# Mutating a helical minibinder against Cas2

The target is the CRISPR-associated endoribonuclease Cas2 from Desulfurobacteriaceae: MSLPKRVKRFVVVYDICMVDNSYSEIRSSAKRRAQIMRILYDYGVRTQLSVFEVELKGKEYFEVSKRLEEVIRKETDRVFIYPLDERSSKSIVRIGQEAEILGDLFI

The starting binder has 76 residues: MSRREQLRRIAELRRSIREYERRIAATAAKRRRARDGGEDERARRTLVRLVMILANLEEELKWLEEDVRARARALA

The predicted pose of the binder on its target:
């Protein structure tokens, strides 16, 4: 069975690395995280500290992917974008604390 | 958000940014004076939290200032 041709929902998982505890690394990593969050909040909600569930339609997928690539430090960071077909998206099991309230900009 | 609301939010963000910059400077000074690893680690954790808040405020300010400029260009 093939996957649907037009996947619109995605889970975005990111890992932003500090290479040491210097102030400049604290600052640089915080900036990269804030930039990722600002990009992704236009398309969805943060469900974990470094996980978003987003909807990306048509060209938005490629535009967002490009912006994320431009933000990360490729030597240390990673961003994975997992497509969800309609069945998978409706089947997500959520255990514990409720999802982040829309508009919460803090850690 | 109206233009008046945007300008008010920009002023709020600028005030908040200055406040967090002051707290960061104070915490950085505390970290430099840390006498043991426990004091250092507590100050480091505080710095990380404060800097993350600051970065989020700065990104919102950048976005909002860009939006104000884009609306001005669209009206020209």

The site is a largely helical stretch of Cas2 from Tyr23 to Arg38, with loop residues such as Asn21 and Phe106 nearby. The binder meets it mainly with its second helix. All structures and binding outcomes here come from a computational model, not from experiment. Each trial mutates the best binder so far, called the parent, and is compared with it.

## Trial 1: positions 51 and 53

Glycine in place of Val51, with tryptophan in place of Ile53, gives a far poorer predicted binder. In the parent, Val51 rests on the target's Ile26 and Arg27, and Ile53 on its Phe106. The variant has no reliable placement. Glycine may weaken the helix or tryptophan may crowd the interface, but their effects cannot be separated.

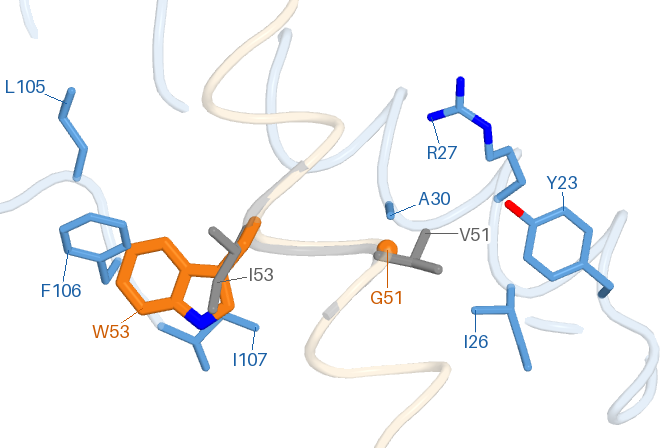
Gly51 and Trp53 overlaid on the parent's pose near target Ile26, Arg27 and Phe106, with old side chains gray, new ones orange and target residues blue. Here and below, any dashes link polar atoms that lie close in one sampled model; some don't hold up in repeat predictions, and the text doesn't count them.

## Trial 2: position 62

With leucine in place of Lys62, the design is much less likely to bind, by the model. The lysine only grazes the target's Gln35, yet without it no convincing pose emerges. So faint a contact does not explain the loss.

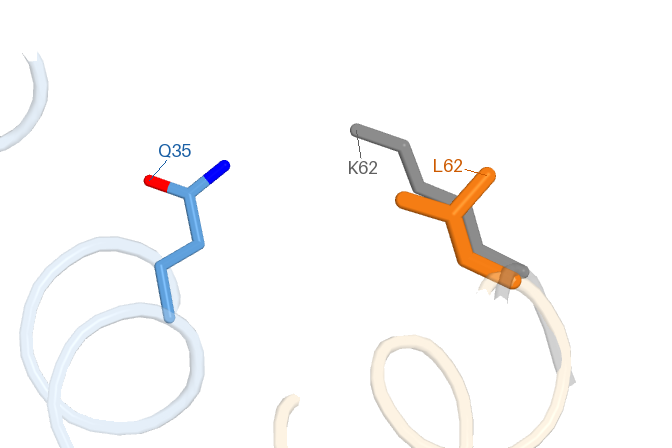
Leucine in place of Lys62, overlaid on the parent's pose near target Gln35.

## Trial 3: position 55

Glycine in place of Ala55 makes a much poorer predicted binder. The alanine's methyl group sits against the target's Ala30, and the variant cannot be placed with confidence. Glycine removes that methyl and loosens the backbone, either of which could matter.

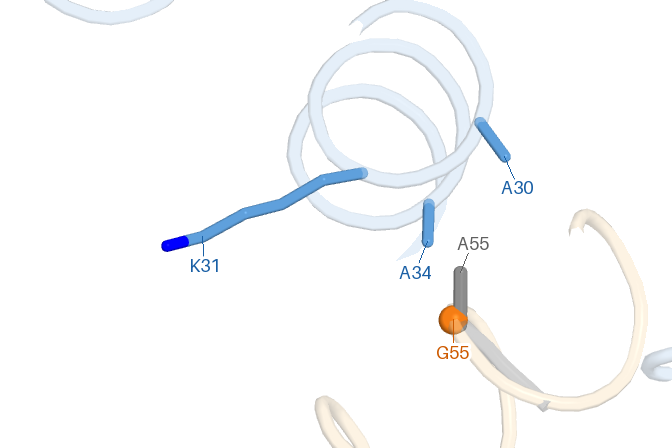
Glycine in place of Ala55, overlaid on the parent's pose near target Ala30, Lys31 and Ala34.

## Trial 4: position 52

Aspartate in place of Met52 yields a better predicted binder. Methionine merely lies against the target's Arg33, whereas aspartate forms a salt bridge with it. Pairing that positive charge with a short acidic side chain is the likely gain. This variant becomes the parent.

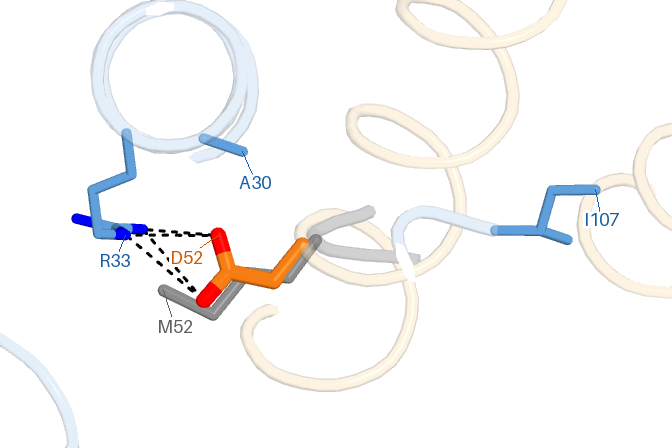
Aspartate in place of Met52, with target Ala30, Arg33 and Ile107.

## Trial 5: position 28

Arginine in place of Ala28 leaves the design far less likely to bind, by the model. This first-helix alanine has no consistent contact with Cas2, and the variant has no dependable pose. The contacts offer no explanation.

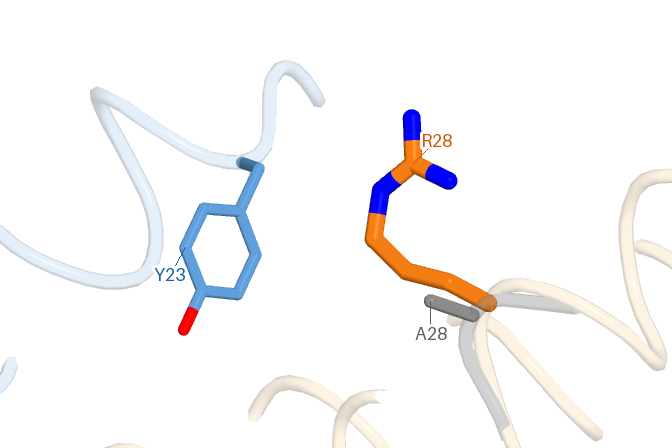
Arginine in place of Ala28, overlaid on the parent's pose near target Tyr23.

## Trial 6: positions 44 and 56

Lysine in place of Arg44 and methionine in place of Asn56 together make a better predicted binder. Lysine keeps the arginine's contact with the target's Asn21. Where asparagine touches only the target's Ala34, methionine also reaches Met37 and Leu105. A flexible nonpolar chain suits that hydrophobic patch, although neither mutation is tested alone. Both are carried forward in the new parent.

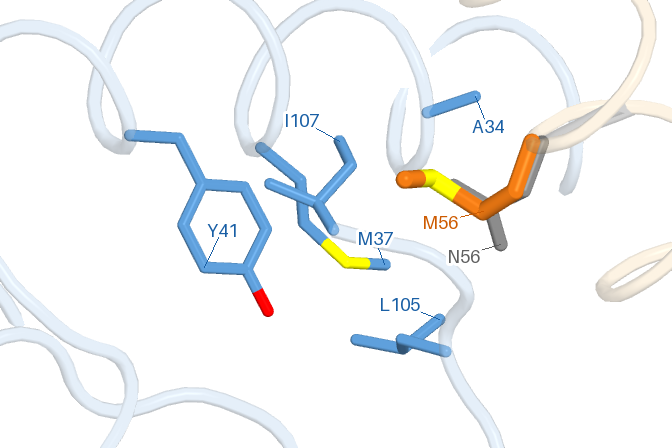
Methionine in place of Asn56, with target Ala34, Met37, Tyr41, Leu105 and Ile107.

## Trial 7: position 54

With glutamate in place of Leu54, the design is about as likely to bind, by the model. Leucine just brushes the target's Arg27, and glutamate forms a salt bridge to it. However, binder Glu58 loses its own bridge to that arginine, and binder Val51 loses contact with the target's Tyr23. One ion pair seems to substitute for another, and the parent stays.

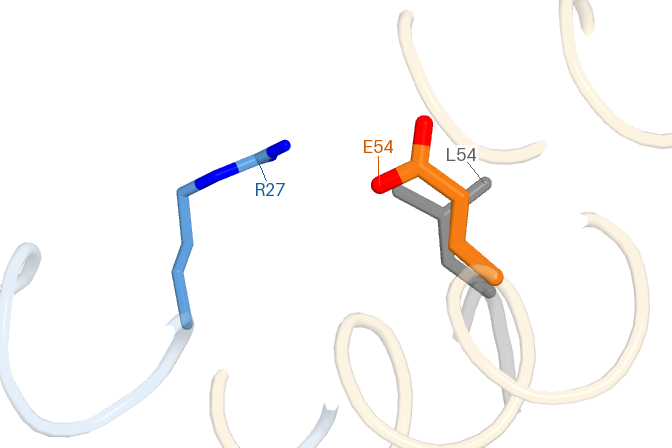
Glutamate in place of Leu54, with target Arg27.

## Trial 8: positions 31 and 51

Histidine in place of Arg31, paired with leucine in place of Val51, gives a poorer predicted binder. The arginine's hydrogen bond to the backbone of target Asn21 disappears, perhaps because histidine is too short. Leucine retains valine's contacts with the target's Tyr23, Ile26 and Arg27. Elsewhere, binder Leu47 leaves target Ile26, and binder Asp52 leaves target Ala30. Either mutation could be responsible.

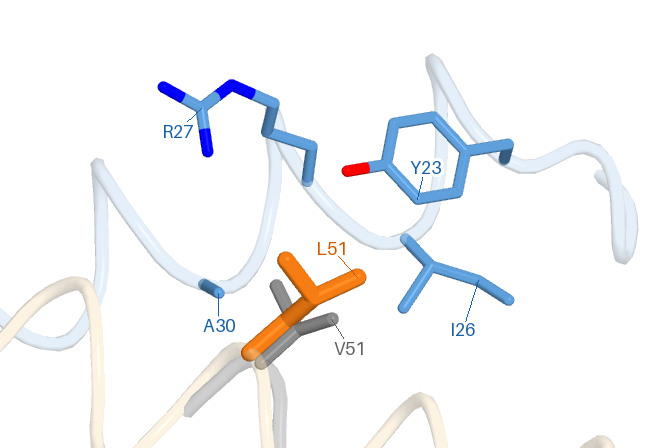
Leucine in place of Val51, with target Tyr23, Ile26, Arg27 and Ala30.

## Trial 9: positions 52 and 56

Methionine in place of Asp52 and glutamate in place of Met56 make the design less likely to bind, by the model. Position 52 gives up its salt bridge to the target's Arg33 and its contact with Ala30. Glu56 touches the target's Met37 but no longer Ala34 or Leu105, and binder Val51 loses target Tyr23. Both mutations plausibly cost something, one removing an ion pair and the other putting charge on a nonpolar patch.

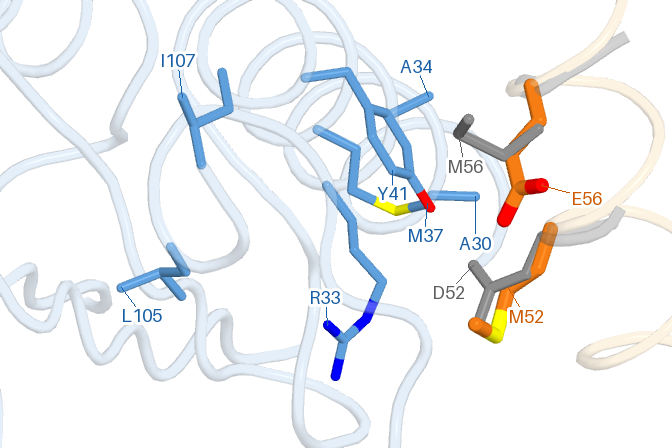
Methionine in place of Asp52 and glutamate in place of Met56, with target residues including Arg33, Ala34, Met37 and Leu105.

## Trial 10: positions 57 and 58

Alanine in place of Leu57, with valine in place of Glu58, produces a far poorer predicted binder. The binder adopts a different pose, losing both leucine's contact with the target's Phe106 and glutamate's salt bridge to its Arg27. Val58 lies against the target's Arg33 and Leu49 instead. The lost ion pair may have helped orient the helix, though either mutation could drive the move.

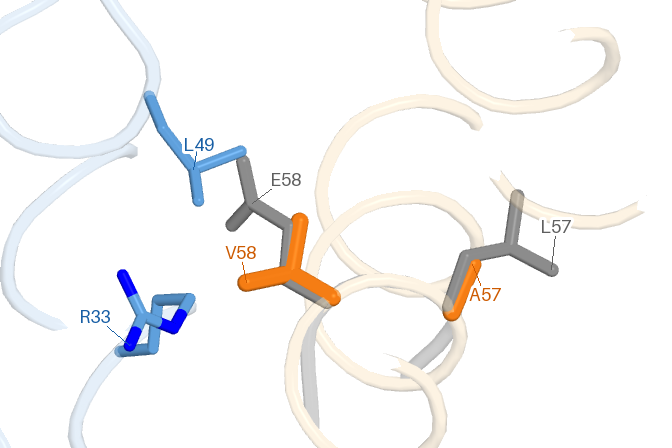
Alanine in place of Leu57 and valine in place of Glu58, with the parent overlaid on the new pose near target Arg33 and Leu49.

## Trial 11: positions 52 and 59

With threonine in place of Asp52 and glutamine in place of Glu59, binding is far less likely, by the model. In the parent, Asp52 pairs with the target's Arg33, and Glu59 lies along its Ala34 and Gln35. The variant finds no trustworthy pose. Removing two negative charges opposite a basic helix is a plausible cause, but each one's share is unknown.

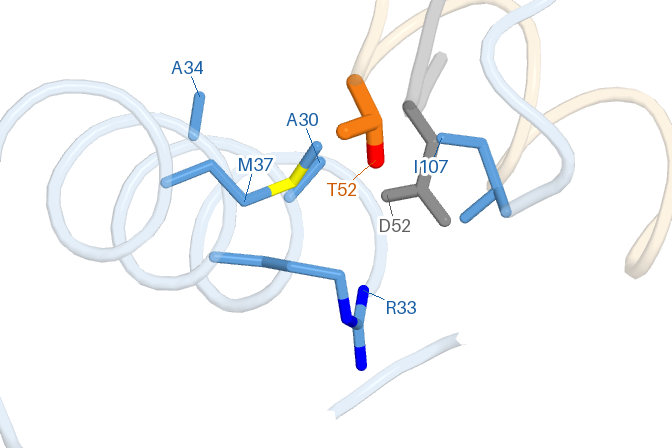
Threonine in place of Asp52, with target Ala30, Arg33, Ala34, Met37 and Ile107.

## Trial 12: position 56

Aspartate in place of Met56 gives a much poorer predicted binder. Methionine's contacts with the target's Ala34, Met37 and Leu105 vanish, aspartate holds no lasting contact, and the pose shifts. As with glutamate in trial 9, a carboxylate appears ill suited to this hydrophobic patch.

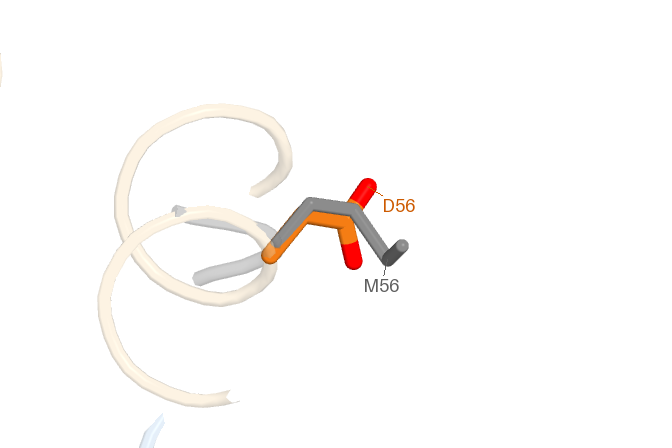
Aspartate in place of Met56, with the parent overlaid on the new pose and no target residue close enough to draw.

## Trial 13: position 58

Lysine in place of Glu58 makes the design much less likely to bind, by the model. The glutamate pairs with the target's Arg27, and with the charge reversed the model settles on no clear pose. Losing the attraction, and possibly adding repulsion, would account for this.

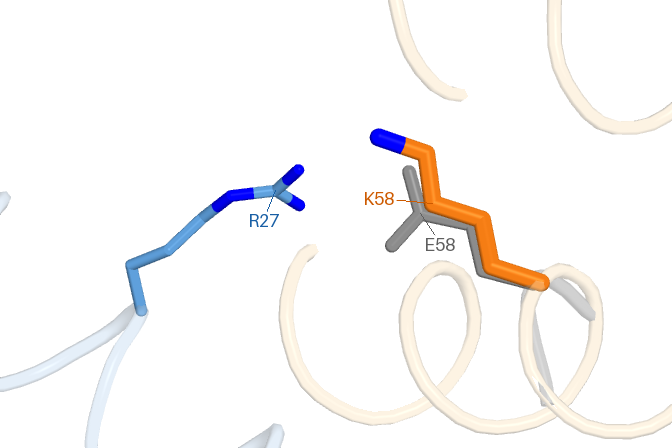
Lysine in place of Glu58, overlaid on the parent's pose near target Arg27.

## Trial 14: positions 51 and 57

Alanine in place of Val51 and arginine in place of Leu57 give a predicted binder on a par with the parent. Ala51 only skims the target's Ile26, Arg27 and Ala30, while Arg57 leaves the target's Phe106 and grazes Ile107. Binder Leu54 gains contact with target Arg27, but binder Leu47 and Glu59 lose target Tyr23 and Ala34, respectively. Neither Val51 nor Leu57 appears indispensable, though the parent is kept.

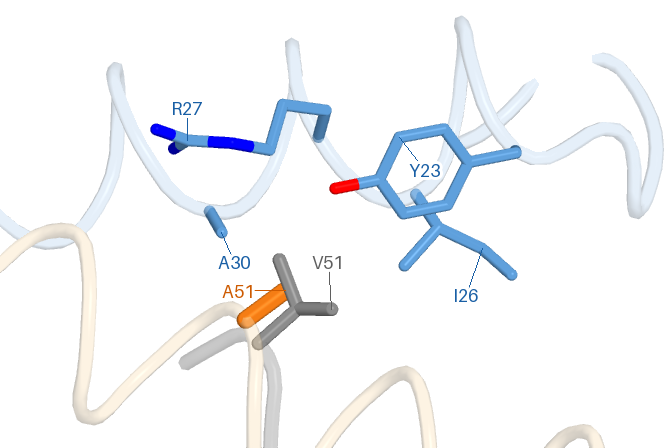
Alanine in place of Val51, with target Tyr23, Ile26, Arg27 and Ala30.

## Trial 15: position 52

Glutamate in place of Asp52 results in a poorer predicted binder. The salt bridge to the target's Arg33 and the contact with its Ala30 both survive, but binder Leu47 loses target Ile26. The extra methylene may nudge the helix, suggesting that length matters here as well as charge.

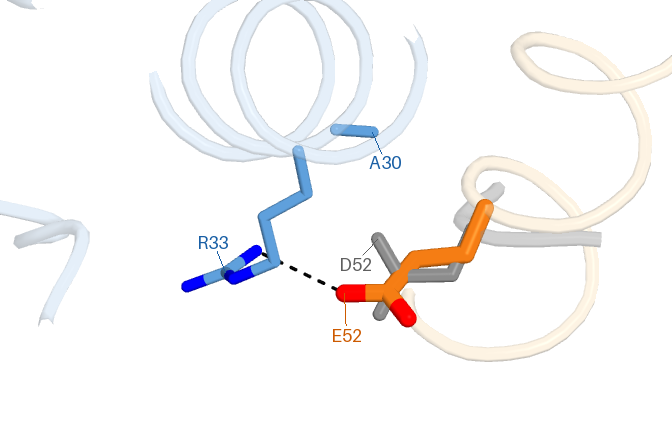
Glutamate in place of Asp52, with target Ala30 and Arg33.

## Trial 16: position 55

With proline in place of Ala55, the design is far less likely to bind, by the model. Alanine touches the target's Ala30, while proline touches Ala30, Arg33, Ala34 and Met37, but in a different pose. Proline lacks the amide hydrogen needed within a helix and may distort it. Like glycine in trial 3, it is a weak helix former.

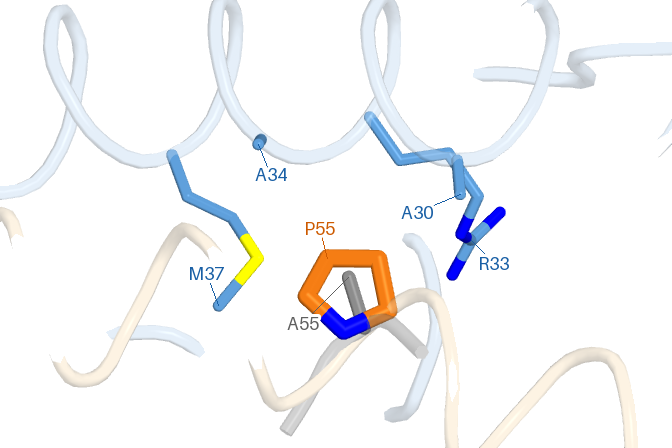
Proline in place of Ala55, with the parent overlaid on the new pose near target Ala30, Arg33, Ala34 and Met37.

## Trial 17: positions 48 and 58

Phenylalanine in place of Val48, together with glutamine in place of Glu58, makes a far poorer predicted binder. The pose changes: position 48 moves from the target's Met18 and Ile26 to its Arg38, and position 58 trades the bridge to target Arg27 for contact with Arg33 and Leu49. The ring's bulk may contribute, but every variant that removes the acid at 58 fares badly.

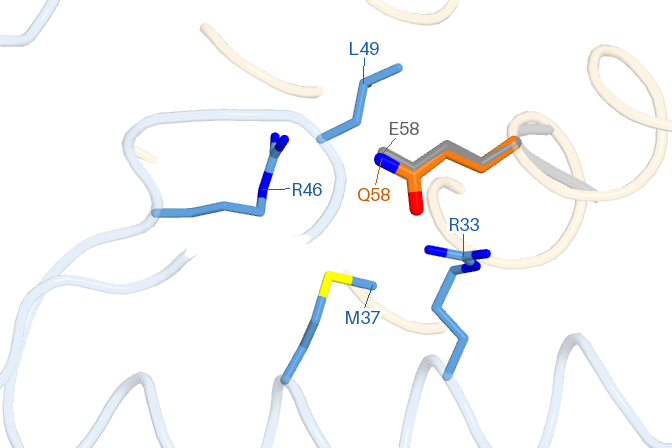
Glutamine in place of Glu58, with the parent overlaid on the new pose near target Arg33, Met37, Arg46 and Leu49.

## What this target wants

The best design comes from trial 6 and differs from the start by Lys44, Asp52 and Met56. It is a far better predicted binder, with a confidently modelled interface.

Its sequence is: MSRREQLRRIAELRRSIREYERRIAATAAKRRRARDGGEDERAKRTLVRLVDILAMLEEELKWLEEDVRARARALA

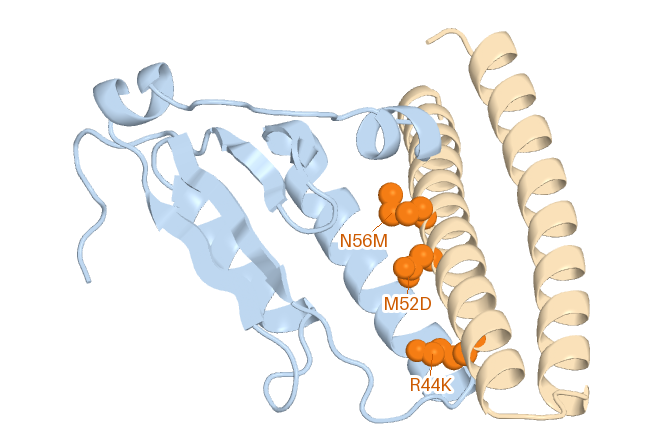
The final complex, with the target pale blue, the binder pale orange and the side chains that differ from the start as orange spheres.

The predictions favor acidic side chains facing the target's arginines. Aspartate at binder position 52 pairs with Arg33 and does better than methionine or glutamate. Glutamate at 58 pairs with Arg27, and the model tolerates losing that bridge only when Glu54 supplies another. Binder Glu60 also pairs with target Arg38, although it is never varied.

Between the charges, the model favors nonpolar packing on an intact helix: methionine at 56 against the target's Ala34, Met37 and Leu105, and alanine at 55 against its Ala30. Binder Leu47, Val48 and Val51 cover the surface around target Ile26, with alanine at 51 and arginine at 57 tolerated as a pair. Binder Arg31 and Lys44 meet target Asn21.

The predictions argue against acids at 56, glycine or proline at 55, and neutral or positive residues at 58. They also caution against assuming that residues with little target contact are free to change, since single mutations of binder Ala28 and Lys62 each bring a large predicted loss.